# Reading a minibinder's interface with a BON domain protein

The target is a BON domain-containing protein from Rhizobiaceae, possibly just one domain of it: MVFKEGTFHGEVPEHFDGPHPALLETAVADALAAAGTIDPSDVAVTCEKGTVFLTGRVGSPEEIERAIAIAASVAGVKAVESKLSAG

The starting design is an 80-residue minibinder: SRRRKILKVLKKVLKKHGVEAEFEEEEPPGPHMSVPVEPQREAARILESDEEGRELLKKYGKVDVLAIFNRNLKKYKRLN

Folding the sequences together gives this model.
């Protein structure tokens, strides 16, 4: 028996144009968490057509700017829109 | 100020490499930003390739330099 978690036989995924939105959201969330310069606990990340939307709350206005720069550095991101608030 | 020092060096280094960037004179109001990422990526490449740019990144940190770049960028133009 052959079992492949989350996939099925014969799929060839290498010809996808651009990253899937869920994969991009995960990459950005991981980058925010790994950076160590912001507290991402109350930050939500969503992606649509390469634009990353950051919503929620961070600890200071400087963390808003950092989150934007971090998200913009992730491969596949085309634009960043922030509605983060500080405090 | 830290902001003005960073923007001054940014403008100088970018122009050396064929990019003319205009930055806001005053810290922009409000926490909401919409940022196209290509100017940031190109600025990062240029800064890392330039001796004065690398010193800026070392002194202030890459994330903070790019955050200030994104926050204050008014116009971005490649010179022909």
């Amino acid at each position: 028996m052959v079992f492949k978690e989350g996939t099925f036989h014969g799929e060839v995924p290498e010809h996808f144009d651009g990253p899937h939105p869920a994969l991009l959201e995960t990459a950005v969330a991981d980058a925010l968490a790994a950076a160590g310069t912001i507290d991402p606990s109350d930050v939500a990340v969503t992606c649509e057509k390469g634009t990353v939307f950051l919503t929620g709350r961070v600890g200071s206005p400087e963390e808003i700017e950092r989150a934007i720069a971090i998200a913009a550095s992730v491969a596949g991101v085309k634009a960043v829109e922030s509605k983060l608030s500080a405090g | 100020s830290r902001r003005r020092k960073i923007l001054k060096v940014l403008k100088k280094v970018l122009k050396k490499h064929g990019v003319e960037a205009e930055f806001e004179e005053e810290e922009p109001p409000g926490p909401h930003m919409s940022v196209p990422v290509e100017p940031q990526r190109e600025a990062a490449r240029i800064l890392e390739s330039d001796e004065e740019g690398r010193e800026l990144l070392k002194k202030y940190g890459k994330v903070d330099v790019l955050a200030i770049f994104n926050r204050n960028l008014k116009k971005y133009k490649r010179l022909n």

The site spans a target helix, from I64 to S73, the loop after it, and a strand from A79 to S82. Binder residues M33, V35 and V37 form backbone hydrogen bonds with target S82, V80 and K78. Binder Q40 and R41 meet the helix's end and the loop, while a binder helix carrying V63, D64, A67 and R71 faces target E65, R66 and I70.

All structures and binding effects here are computed predictions rather than measurements. Each step starts from the baseline, the best design so far, and changes only binder residues.

## The helix contact and the scaffold

Step 1 makes N70->H, at an asparagine that grazes target I68 and A69. The variant ranks worse and is dropped. It has no reliable placement on the target, so contacts cannot explain why.

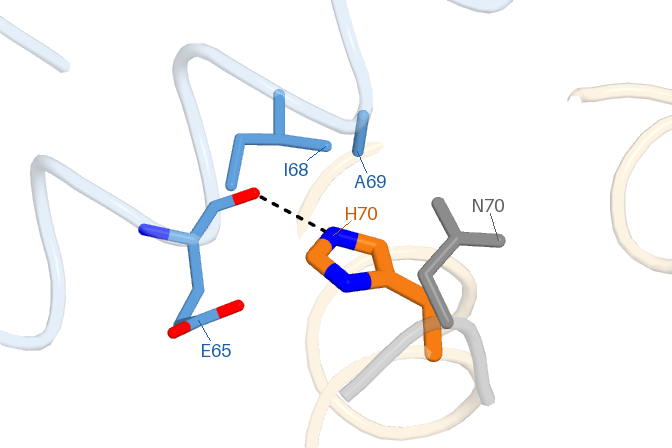
N70->H near target E65, I68 and A69, with the old side chain gray, the new one orange and target residues blue. Dashes in these pictures mark polar contacts in a single prediction; the text counts only contacts that most of the models share.

Step 2 tries Y76->F, on a binder strand where tyrosine has no consistent target contact. The design ranks better and becomes the baseline. Phenylalanine makes no lasting contact either, so removing the hydroxyl may act through the binder's own fold.

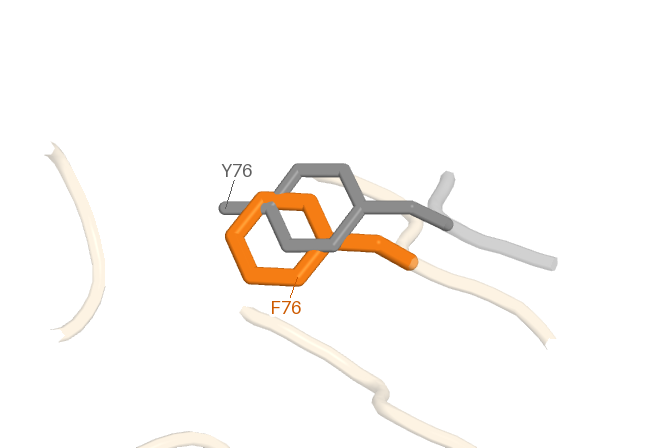
Y76->F, with no target residue close enough to draw.

In step 3, V63->L lengthens a side chain resting against target R66 and I70. This is predicted to impair binding, so valine stays. Leucine touches target A69 and I70, and binder E27 now sits near the similarly negative target E65, a possible source of repulsion.

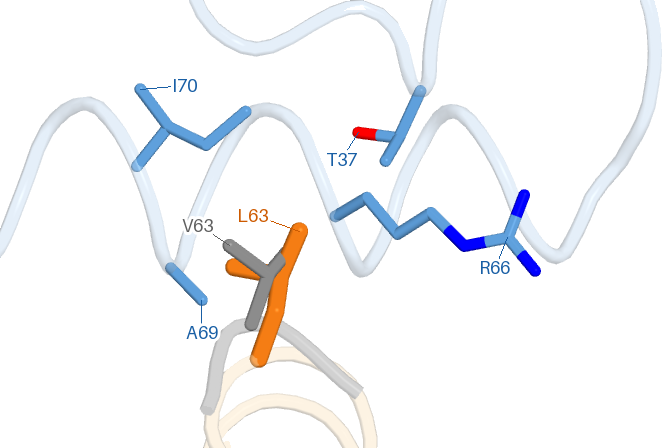
V63->L among target T37, R66, A69 and I70.

Step 4, L66->S, replaces a leucine that brushes target A69 and S73. It ranks worse. Serine grazes only A69, binder P31 loses contact with target I64, and binder Q40 loses its hydrogen bond to target S73. Leucine may help position other interface residues.

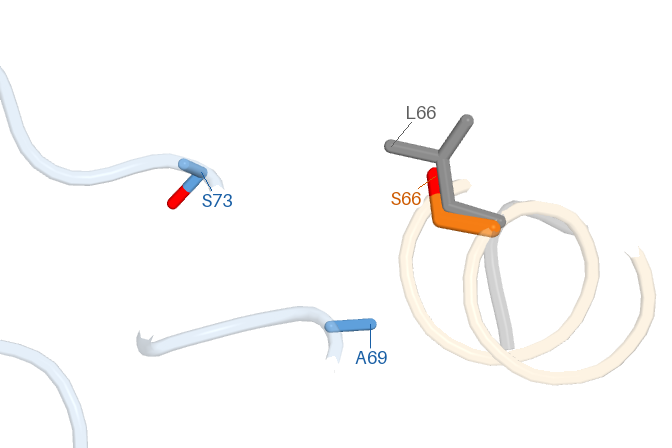
L66->S beside target A69 and S73.

Step 5 changes the same lightly touching leucine with L66->M. Predicted binding suffers, and leucine is kept. Methionine also just reaches target A69, and the bond from binder Q40 to target S73 again disappears. Leucine's shape seems to matter beyond its hydrophobicity.

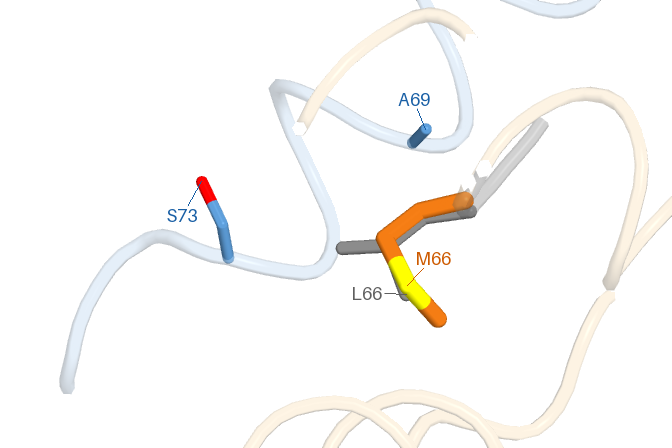
L66->M beside target A69 and S73.

Step 6 returns to the valine against target R66 and I70 with V63->W. The ranking hardly moves, and the baseline stands. Tryptophan covers target A69, I70 and S73, but hydrogen bonds from binder V37 to target K78 and binder Q40 to target S73 are lost. Gains and losses may cancel.

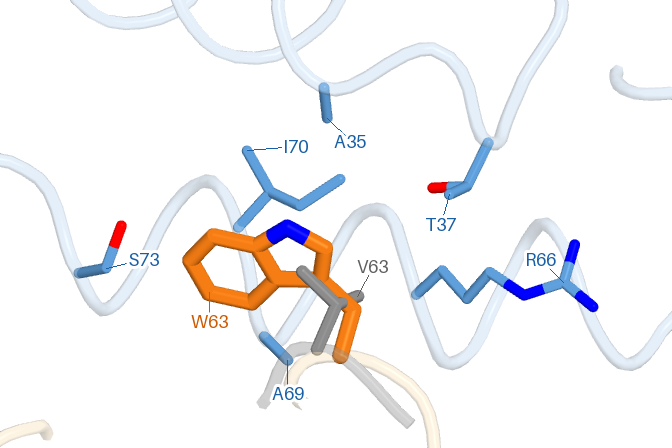
V63->W among target A35, T37, R66, A69, I70 and S73.

## Between the target's strand and helix

Step 7 pairs P31->D with V35->L. The proline lies against target I64, while the valine touches target I68 and pairs with the backbone of V80. The result is about level, and neither change is kept. The I64 and I68 contacts vanish while the backbone bond survives, suggesting some tolerance in these side chains.

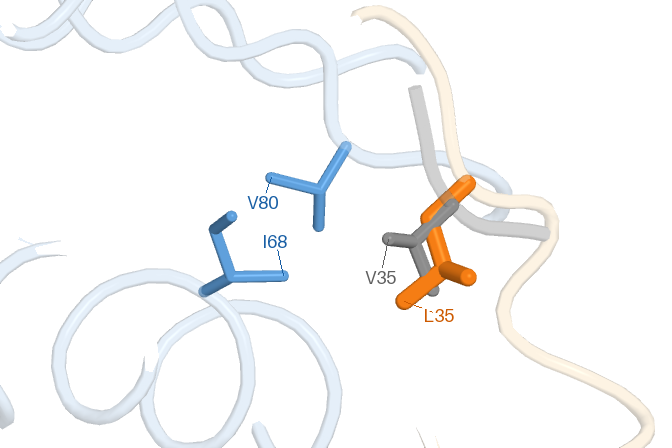
V35->L near target I68 and V80.

Step 8 combines Q40->Y and D64->Q. The original glutamine touches target A69 and hydrogen-bonds to its backbone and to S73; the aspartate forms a salt bridge with target R66. The pair ranks far worse, with no dependable bound arrangement. Disrupting either polar interaction could be responsible.

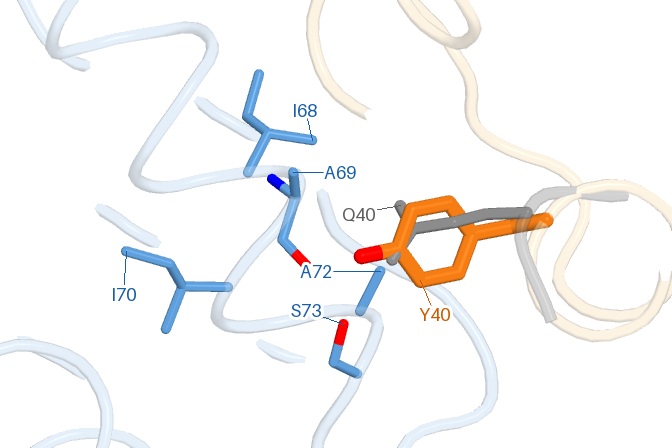
Q40->Y laid onto the earlier design's pose, with target I68, A69, I70, A72 and S73.

Step 9 makes V37->Y and L66->I. The valine nestles among target A72, V77, K78 and A79, while the leucine skims target A69 and S73. Together they are predicted to impair binding greatly. The complex is too uncertain to read; tyrosine may be too bulky, but its effect cannot be separated from isoleucine's.

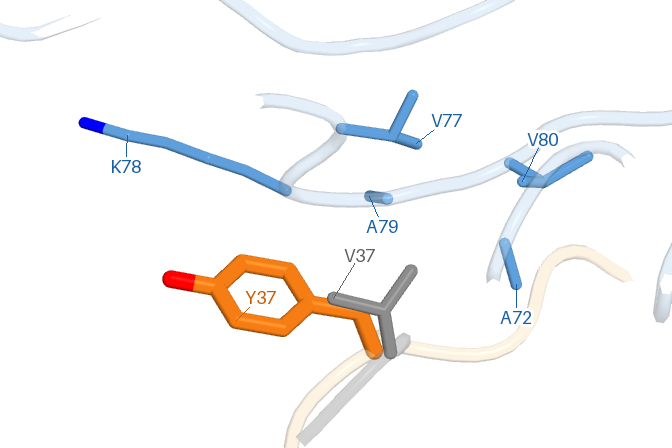
V37->Y among target A72, V77, K78, A79 and V80.

Step 10 changes only that nestled valine, whose backbone also bonds to target K78, with V37->W. It ranks far worse. No trustworthy placement emerges, plausibly because a large ring cannot fit while the backbones stay paired.

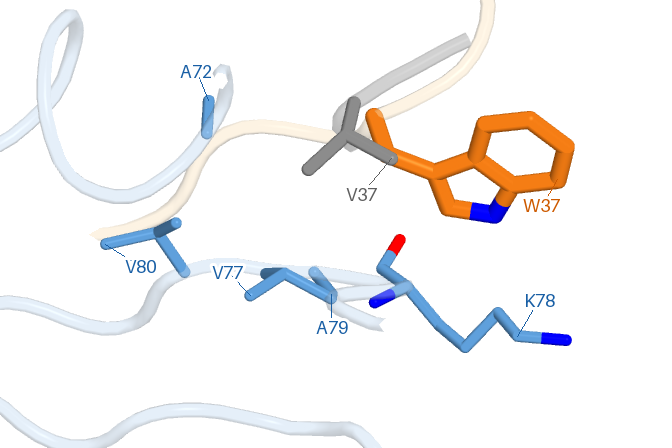
V37->W laid onto the earlier design's pose, with target A72, V77, K78, A79 and V80.

In step 11, D64->L replaces the salt-bridge partner of target R66. The design ranks worse. Leucine finds no stable target contact, which suggests that this position's value lies in its negative charge.

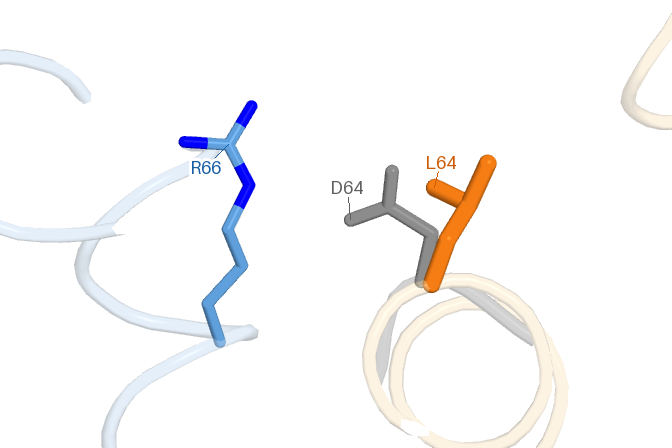
D64->L beside target R66.

Step 12 tries Q40->M, at the glutamine bonded to target S73 and the A69 backbone. Predicted binding falls sharply, and the binder's position becomes uncertain. Methionine is similar in size but has no amide, pointing to hydrogen bonding as glutamine's likely contribution.

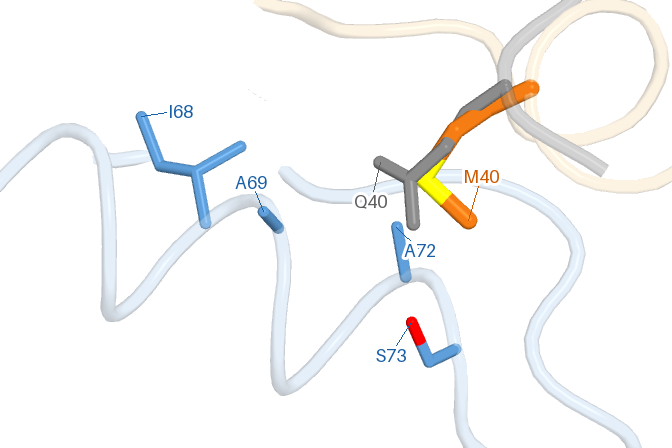
Q40->M near target I68, A69, A72 and S73.

Step 13, V37->M, puts a flexible chain where valine meets target A72, V77, K78 and A79. It ranks far worse, leaving the step 2 baseline in place. New contacts cannot be assigned reliably, but every larger residue tried here fares badly, consistent with a tight space.

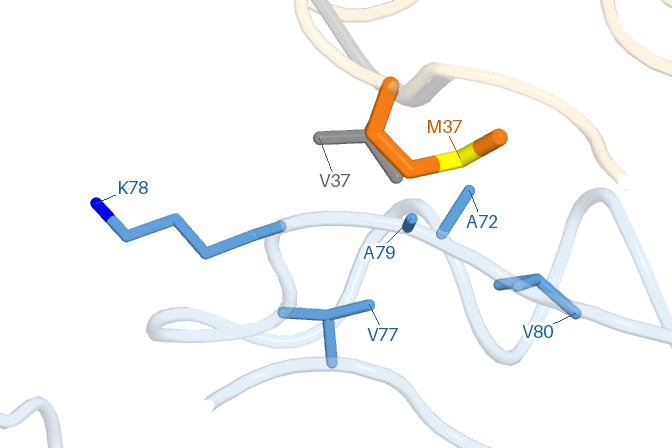
V37->M among target A72, V77, K78, A79 and V80.

## Around target E65

Step 14 makes H32->S in a binder loop, where the histidine's backbone hydrogen-bonds to target E65. The design ranks far better and becomes the baseline. Serine keeps that bond and adds a side-chain hydrogen bond to E65, although binder S34 no longer rests against target E81. A short hydroxyl probably lets backbone and side chain hold the carboxylate together.

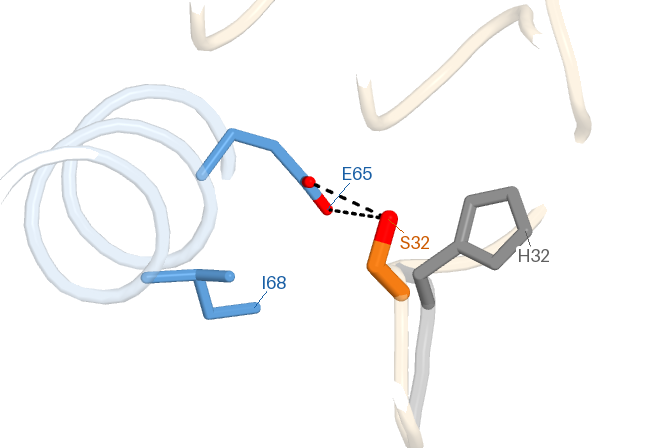
H32->S near target E65 and I68.

Step 15 introduces A67->R, at an alanine lying against target E65. This is predicted to impair binding severely and is discarded. Arginine makes salt bridges with target E62 and E65, but approaches the positive target R66. Binder S32 also loses its bonds to target E65, and binder S34 its bond to target E81. These losses and the repulsion seem to outweigh the new charge pairs.

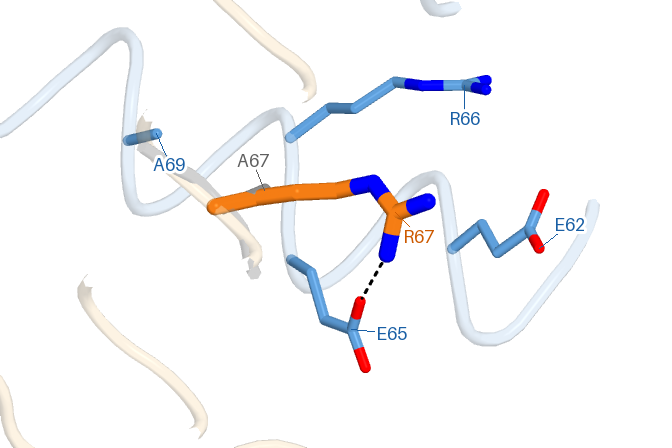
A67->R among target E62, E65, R66 and A69.

Step 16 combines M33->K and N70->H. The methionine pairs with target S82 through its backbone, and the asparagine lightly touches target I68 and A69. The pair ranks better, and both enter the baseline. Lysine preserves the backbone bond, while histidine hydrogen-bonds to target E65 and lies against E65, I68 and A69. Histidine alone ranks worse in step 1, so the gain could reflect lysine, the intervening changes supporting histidine, or both.

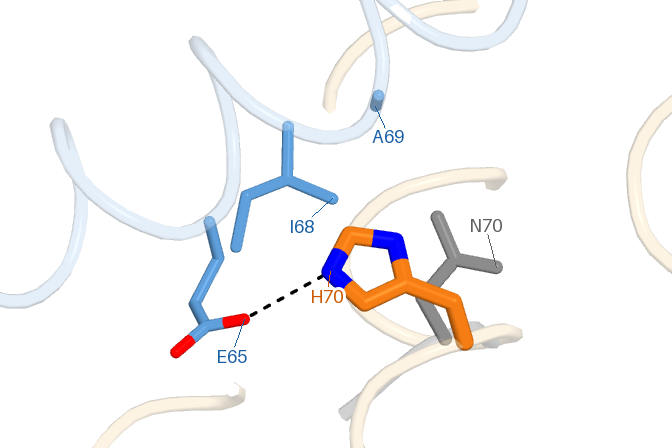
N70->H near target E65, I68 and A69.

## The strand edge and the end of the helix

Step 17 makes K33->L and L66->I, at the backbone partner of target S82 and the leucine skimming target A69 and S73. The variant ranks far worse. The S82 bond persists and isoleucine presses against A69, but hydrogen bonds from binder S34 to target E81 and binder Q40 to target S73 disappear. The latter loss echoes steps 4 and 5, though either change could contribute.

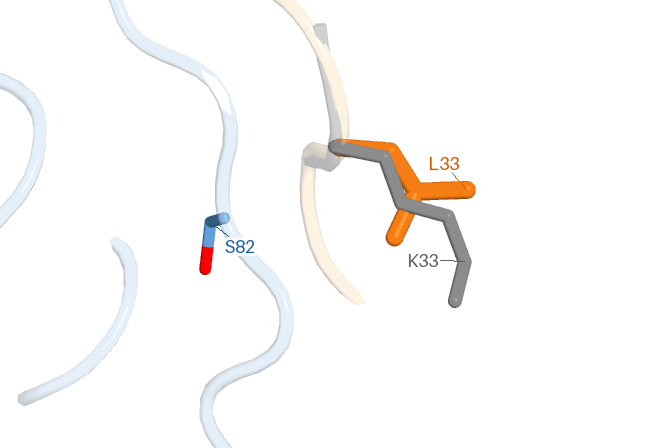
K33->L beside target S82.

Step 18 pairs Q40->M with H70->N. The glutamine bonds to target A69 and S73; the histidine engages target E65, I68 and A69. Binding is predicted to weaken greatly. Methionine touches target A72 and S73 without hydrogen bonding, and asparagine only grazes I68 and A69. Binder R41 gains a bond to the target A72 backbone, apparently too little to offset the lost polar contacts.

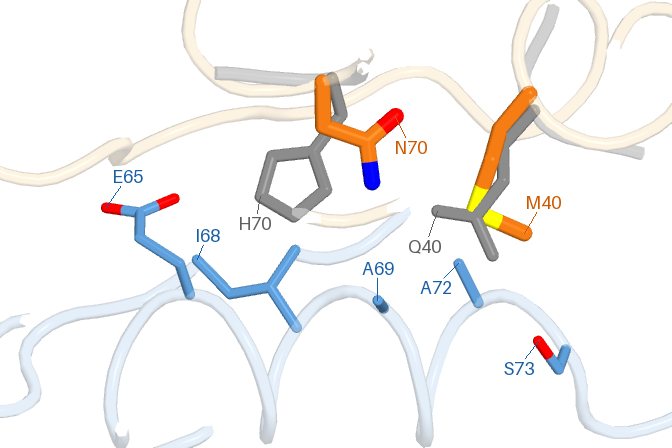
Q40->M and H70->N with target E65, I68, A69, A72 and S73.

Step 19, R41->E, reverses the charge of a side chain hydrogen-bonded to the target V77 backbone. It ranks worse, so arginine stays. Glutamate makes only glancing contact with target A72 and V77, probably because it cannot donate a hydrogen bond to a backbone carbonyl.

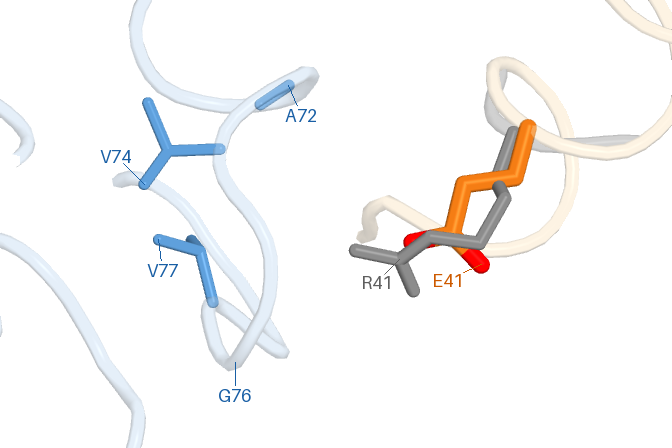
R41->E near target A72, V74, G76 and V77.

## The whole interface

The best design is the step 16 baseline, carrying Y76->F, H32->S, M33->K and N70->H. It ranks far better than the start, and its interface is predicted with confidence.

Its sequence is: SRRRKILKVLKKVLKKHGVEAEFEEEEPPGPSKSVPVEPQREAARILESDEEGRELLKKYGKVDVLAIFHRNLKKFKRLN

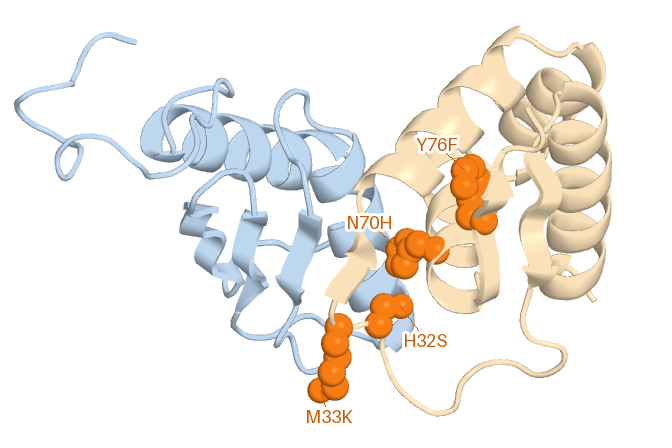
The final complex, with the target pale blue, the binder pale orange and side chains that differ from the start as orange spheres.

The predictions favor a binder that pairs its backbone with the target's strand edge through positions 33, 35 and 37, with a compact valine at 37. They also favor specific polar partners: glutamine at 40 for target A69 and S73, arginine at 41 for the target V77 backbone, and aspartate at 64 for target R66. Serine at 32, facing target E65, gives the clearest single gain. Histidine at 70 also engages E65, but is favored only in a later design alongside lysine at 33. Leucine is preferred at 66 and phenylalanine at 76, while valine suffices at 63.

The changes to avoid, on these predictions, are larger side chains at 37, nonpolar replacements at 40 or 64, an acid at 41, and arginine in place of the small alanine at 67. New contacts tend not to pay when existing hydrogen bonds are lost along the way.